# Editing a minibinder against an archaeal winged helix-turn-helix regulator

An arginine on one of the target's helices lay against leucine, methionine and tyrosine side chains of the starting binder, a charged residue in largely nonpolar company. The target was a winged helix-turn-helix transcriptional regulator from unclassified Theionarchaea, possibly a single domain of it, and the binder was a 67-residue miniprotein. All structures and binding outcomes described here were computed, not measured.

Target sequence: MDNKEEFPCQILINPIDRTHNQKVRWYMDEKREENFLKMLGLKATKRILEFLDENGTAQYKQLQQFVNTHTLNTRMRELLDYNLVEHHLVREDVRKEWYEPTEKGKKVLHHLREMVHLIEE

Starting binder sequence: DRFDELYPEFEPLADELSPAEQAEVRRLARAAWDRRPGADEEEPSDGDHGILFHYFMEAYRRVRAAR

Each design was made from the template, meaning the best binder so far, beginning with this starting sequence.

## Design 1: P19E/H54F

The binder's Pro19, in helix 2, had no steady target contact, while His54, in helix 3, hydrogen-bonded to target His87 and packed against it and Leu89. For P19E/H54F, binding was predicted to fall sharply. No reliable complex emerged. Phenylalanine cannot make histidine's hydrogen bond, a plausible cost, but P19E may have contributed.

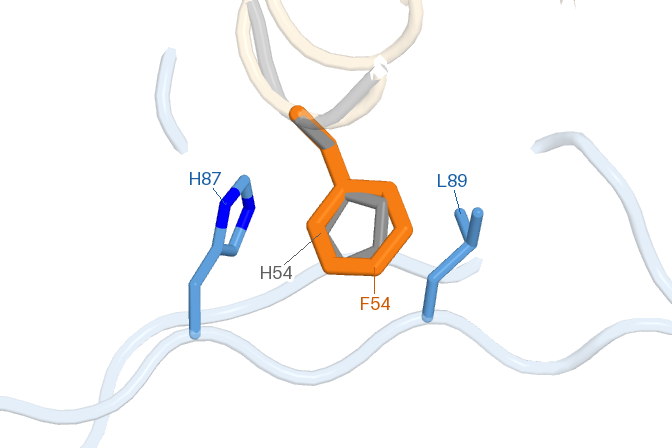
H54F laid onto the template's pose, with the old side chain gray, the new one orange, and target His87 and Leu89 blue. The close-ups each come from a single predicted structure, whose polar contacts are dashed; the text counts only contacts that most of the models share.

## Design 2: V25L

Val25, in binder helix 2, made no lasting contact with the target. Predicted binding after V25L was worse than the template's. Leu25 also stayed clear of the target, yet hydrogen bonds from binder Glu9 to target Asn73 and from binder Arg61 to target Leu80 disappeared. The larger side chain may have nudged the binder's helices out of position.

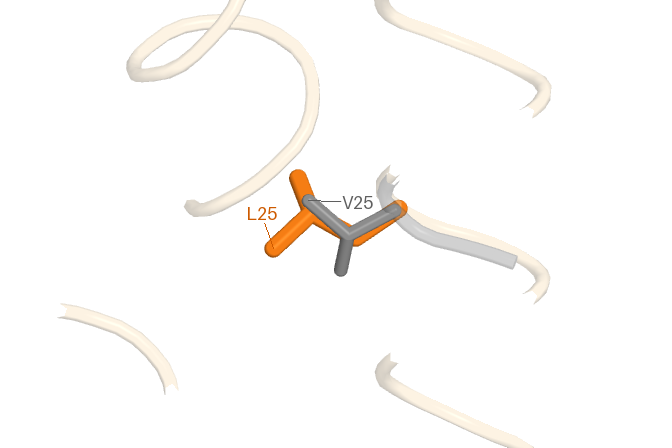
V25L, with no target residue near enough to be drawn.

## Design 3: Y55H

Tyr55, in binder helix 3, rested on target Leu89. The Y55H variant was modelled as about as good a binder as the template, and was not kept. His55 only grazed Leu89, suggesting that close packing here mattered little.

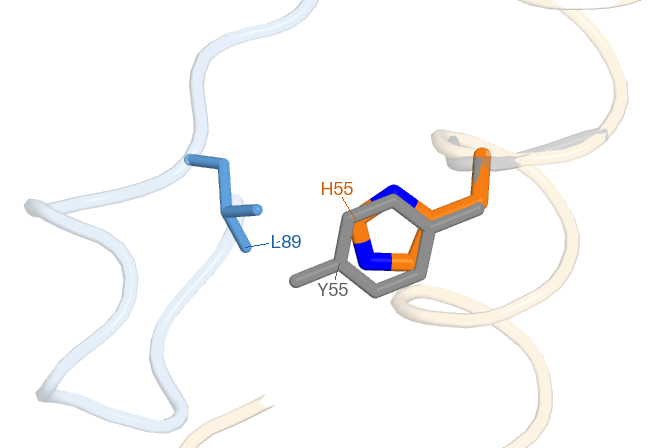
Y55H beside target Leu89.

## Design 4: L13Y/R61W

Leu13, in binder helix 1, packed against target Asn73 and Arg77, and its backbone hydrogen-bonded to that arginine. Binder Arg61, in helix 3, lay against target Leu80 and bonded to its backbone. For L13Y/R61W, the model expected a steep drop in binding. It could not place the binder with confidence. Either bulky ring might have crowded the interface.

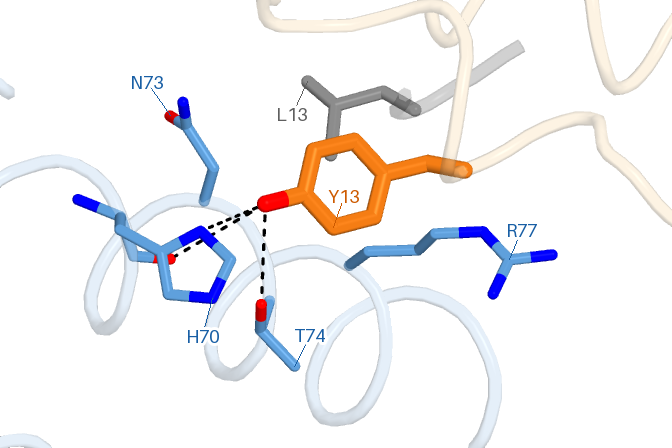
L13Y with target His70, Asn73, Thr74 and Arg77.

## Design 5: S45D/H54Y

The binder's loop residue Ser45 had no steady partner, while His54 touched target His87 and Leu89. Computed binding after S45D/H54Y was better than the template's, and this design became the new template.

Asp45 found no steady contact either, but Tyr54 spread across target His87, His88 and Leu89. The former histidine's hydrogen bond was gone, as was that of binder Arg61 to target Leu80. Broader aromatic packing on the target's strand probably outweighed these losses, although neither edit was tested alone.

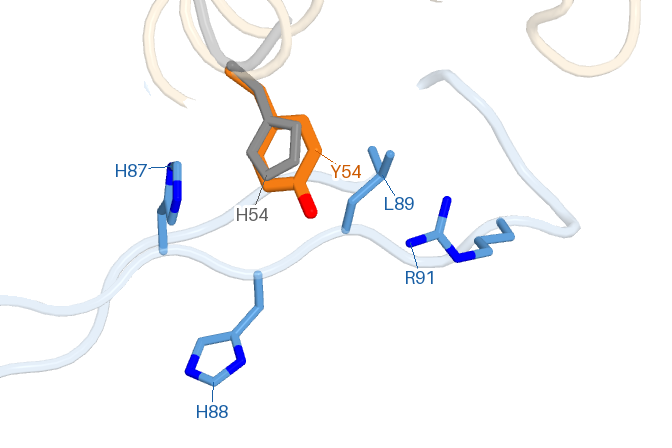
H54Y with target His87, His88, Leu89 and Arg91.

## Design 6: R61N

Binder Arg61 now only brushed target Leu80 and His87. The R61N variant was predicted to be a better binder than the template and replaced it, carrying S45D/H54Y/R61N forward.

Asn61 made no steady target contact, so its own interactions did not explain the gain. Removing a long, charged side chain with little to hold may have let the binder settle more favorably. In this template, binder Tyr54 also hydrogen-bonded to target Arg91.

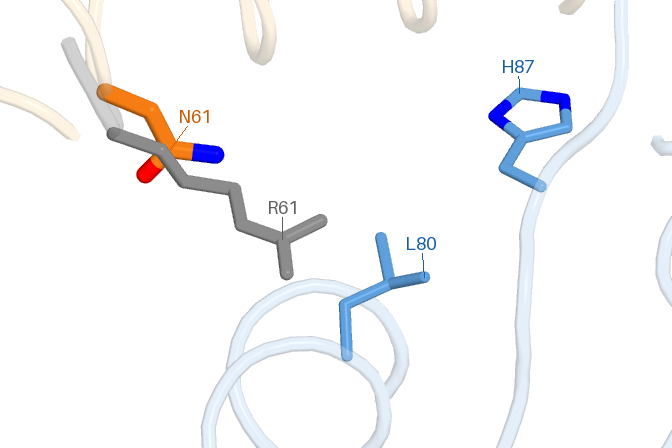
R61N near target Leu80 and His87.

## Design 7: G50V/Y54S

Gly50, in binder helix 3, lay just within reach of target Tyr60, His87 and Glu97, while binder Tyr54 covered the strand from His87 to Leu89 and bonded to Arg91. For G50V/Y54S, binding was expected to fall a long way. The model found no dependable arrangement. Serine probably gave up the ring's packing, and valine may have needed room that was not there.

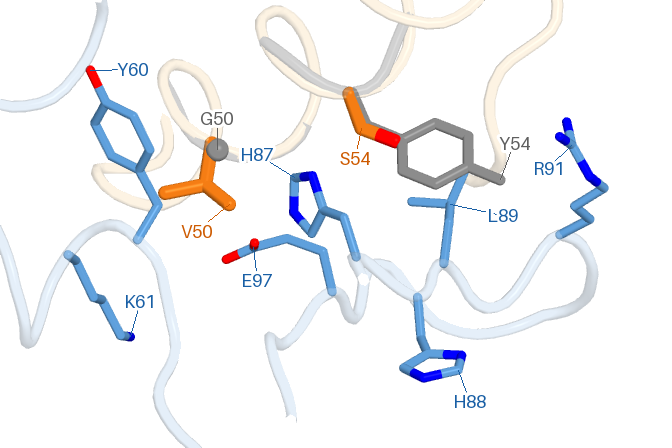
G50V/Y54S laid onto the template's pose, with target residues including Tyr60, His87, Leu89, Arg91 and Glu97.

## Design 8: L13F/E58K

Binder Leu13 sat against target Asn73 and Arg77, and Glu58, in binder helix 3, formed a salt bridge with target Arg91. Predicted binding after L13F/E58K was far worse than the template's. The binder's placement was uncertain. Lysine would turn the attraction to Arg91 into repulsion, and a rigid ring might fit poorly where leucine had been; either could account for the loss.

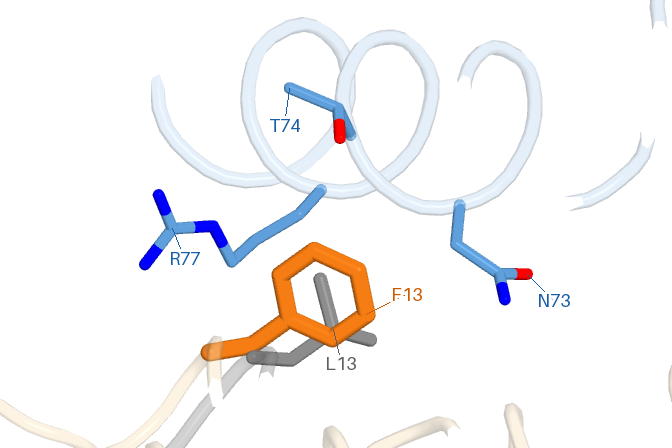
L13F with target Asn73, Thr74 and Arg77.

## Design 9: L13Q/I51N

This design replaced binder Leu13, on target Asn73 and Arg77, and binder Ile51, which reached from helix 3 to pack on target Glu97. The L13Q/I51N variant was modelled as a much worse binder than the template.

Gln13 packed against target Asn73 and Thr74 and hydrogen-bonded to Thr74 and Arg77, while Asn51 only skimmed target Val94, Arg95 and Glu97. Binder Asp45 gained contact with Arg95, but binder Pro37 left target Glu92, and Tyr54 lost target His88 and Arg91. Polar groups must shed water to enter an interface, so the new hydrogen bonds may not have repaid the lost nonpolar packing.

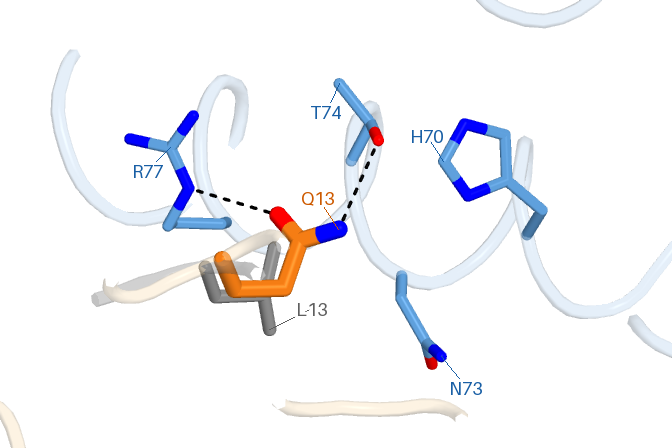
L13Q with target His70, Asn73, Thr74 and Arg77.

## Design 10: L13M/Y60T

Both edited positions bordered target Arg77: Leu13 packed and hydrogen-bonded there, and the binder's own Tyr60, in helix 3, touched it lightly. For L13M/Y60T, the model expected binding to weaken greatly.

Met13 kept the packing on target Asn73 and Arg77 without the backbone hydrogen bond, and Thr60 had no steady partner. Binder Arg64 lost its salt bridge to target Asp81 and approached the like-charged Arg77, while Tyr54 lost its bond to target Arg91. Together the edits seemed to disturb the arrangement around Arg77.

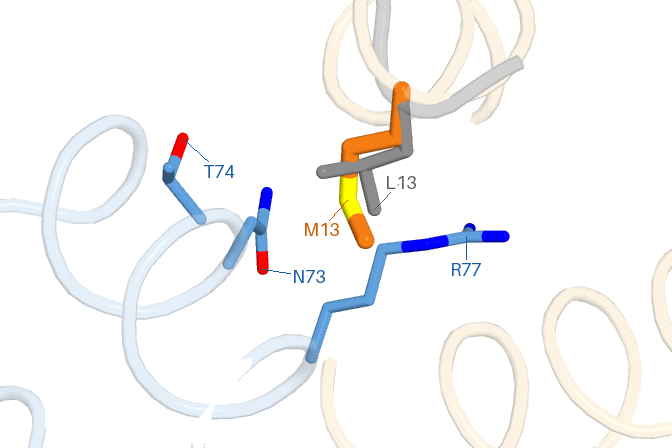
L13M with target Asn73, Thr74 and Arg77.

## Design 11: P37H/G38E

In a binder loop, Pro37 packed against target Glu92 and Val94, and the backbones of Pro37 and Gly38 hydrogen-bonded to target Arg95. Computed binding after P37H/G38E was worse than the template's.

Neither new residue held the target, and the binder shifted. Its Asp45 and Asp46 gained hydrogen bonds to target Lys61 and Tyr60, respectively, but the Asp46 salt bridge to Lys61 broke. Binder Glu9 also lost its bond to target Asn73, and Tyr54 its packing on target His88. Proline restricts the backbone and glycine permits unusual turns, so the pair probably shaped the loop to meet Arg95.

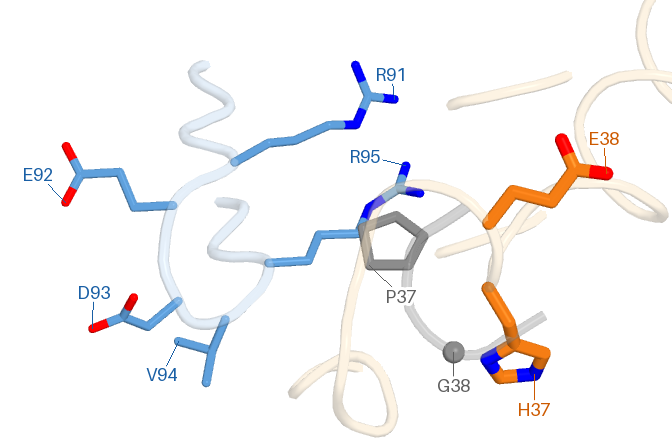
P37H/G38E beside the target loop from Arg91 to Arg95.

## Design 12: P37F/D45E

Binder Pro37 engaged target Glu92, Val94 and Arg95, whereas binder Asp45 scarcely reached Arg95. The P37F/D45E variant was predicted to be a far poorer binder than the template. No trustworthy complex was obtained. Losing proline may again have altered the loop, though the longer acid at position 45 could not be excluded.

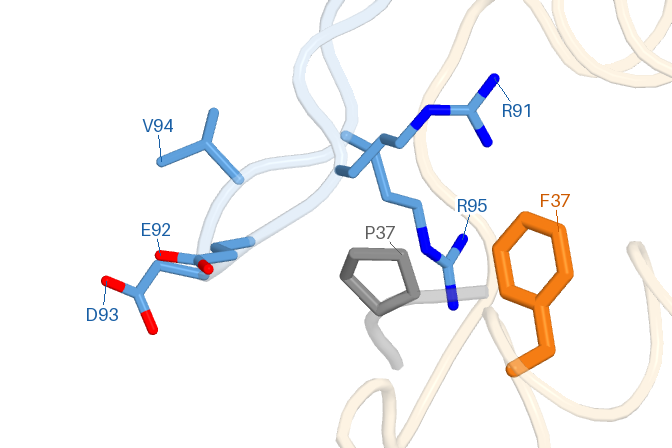
P37F laid onto the template's pose, beside target residues Arg91 to Arg95.

## Design 13: D45S/Y55F

Binder Asp45 lay at the edge of target Arg95, and binder Tyr55 leaned on target Leu89. For D45S/Y55F, binding was expected to hold, and the template stayed unchanged.

Ser45 had no steady contact, and Phe55 still packed on Leu89. Binder Ile51 lost target Glu97, and Tyr54 lost its bond to target Arg91. The Tyr55 hydroxyl appeared dispensable, and the tolerated return to serine suggested that H54Y had mattered more than S45D in design 5.

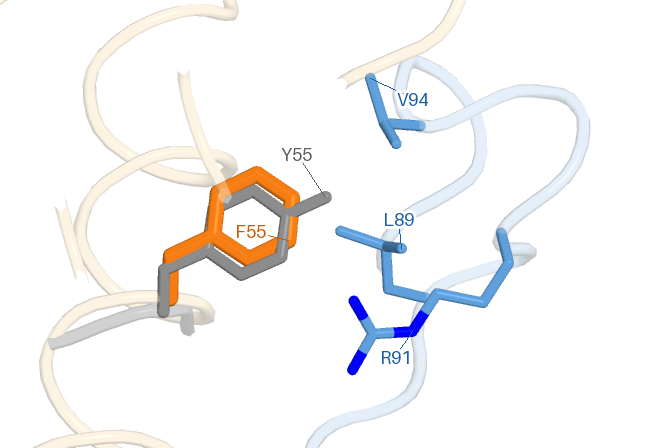
Y55F with target Leu89, Arg91 and Val94.

## Design 14: F10L/D15E

Phe10, in binder helix 1, packed against target Asn73, while the binder's loop residue Asp15 had no regular partner. Predicted binding after F10L/D15E was on par with that of the template, which was retained. Leu10 met Asn73 only lightly, Glu15 remained unengaged, and the bond from binder Tyr54 to target Arg91 vanished again. Neither that bond nor the Phe10 ring seemed essential.

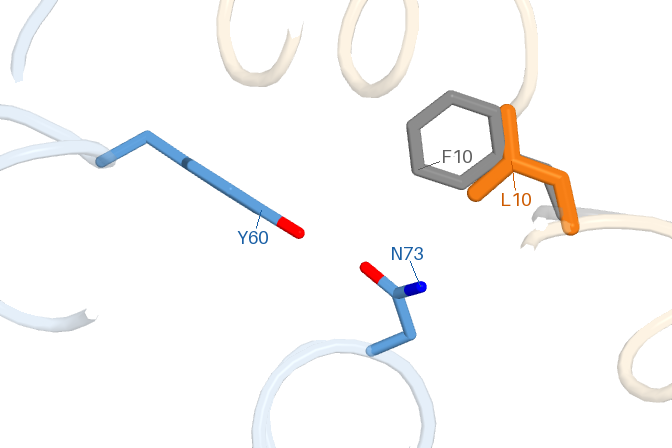
F10L with target Tyr60 and Asn73.

## Design 15: E41K/Y54F

The binder's loop residue Glu41 formed a salt bridge with target Arg95, and Tyr54 lay along target His87, His88 and Leu89 while bonding to Arg91. The E41K/Y54F variant was computed to be a much weaker binder than the template.

It yielded no confident placement. Repulsion between Lys41 and Arg95 was a likely cause, since other designs had lost the Arg91 hydrogen bond without evident cost. However, both designs containing Phe54 fared badly, so the tyrosine hydroxyl might still have mattered.

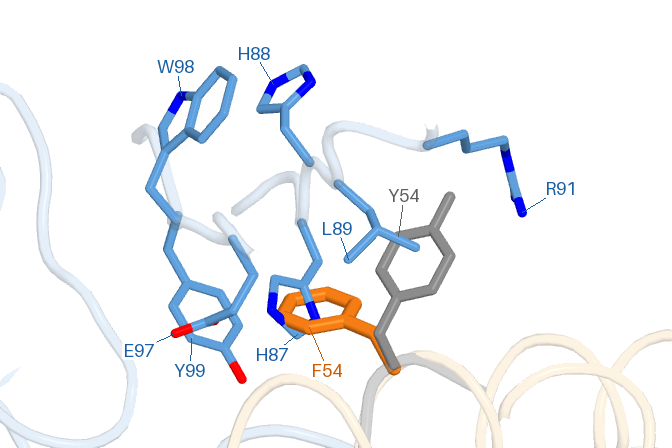
Y54F laid onto the template's pose, with target residues including His87, His88, Leu89 and Arg91.

## Design 16: M57K

Met57, in binder helix 3, packed against target Arg77. For M57K, the model expected binding to drop sharply. No bound position could be assigned reliably. Methionine can lie along the nonpolar stem of an arginine, whereas lysine probably brought a repelling positive charge beside it.

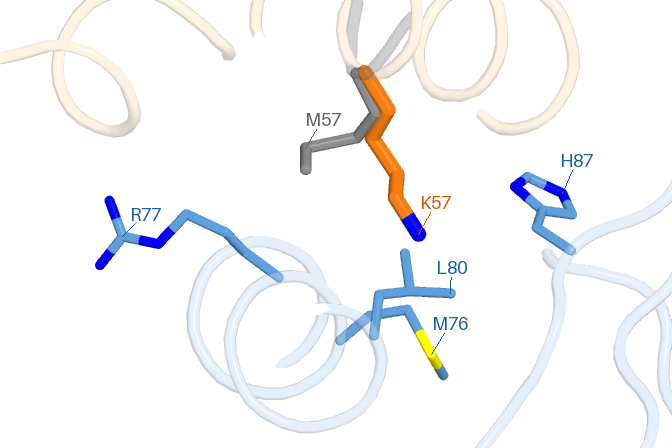
M57K laid onto the template's pose, with target Met76, Arg77, Leu80 and His87.

## The final binder and what the target wanted

Design 6, carrying S45D/H54Y/R61N, was the best overall. It was predicted to bind far better than the starting binder, and its interface was modelled with confidence.

Final binder sequence: DRFDELYPEFEPLADELSPAEQAEVRRLARAAWDRRPGADEEEPDDGDHGILFYYFMEAYNRVRAAR

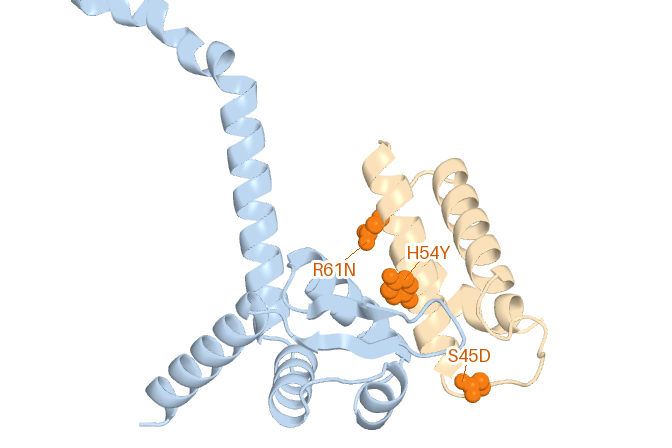
The final complex, with the target pale blue, the binder pale orange and the S45D/H54Y/R61N side chains as orange spheres.

The predictions favored nonpolar packing around target Arg77, supplied by binder Leu13 and Met57. Lysine at 57 was strongly disfavored, as was every design replacing Leu13, though each of those carried a second edit. Binder Phe53 packed against target Tyr60, Asn73, Met76, Leu80 and Tyr99 and looked central, but was never varied. Along the target's strand, the favored design placed tyrosine at binder position 54, with glycine at 50 and isoleucine at 51 nearby.

The favored design also matched the target's charges: binder Glu41 and Asp48 paired with target Arg95, Asp46 with Lys61, Glu58 with Arg91, and Arg64 with Asp81. Binder Pro37 and Gly38 presented their backbone to Arg95. Asparagine was preferred to arginine at binder position 61, while positions 10, 15, 45 and 55 tolerated the edits tried. The predictions argued against placing lysines opposite the target's arginines, replacing the proline and glycine in the loop, and enlarging binder Val25 to leucine, even though it lay outside the interface.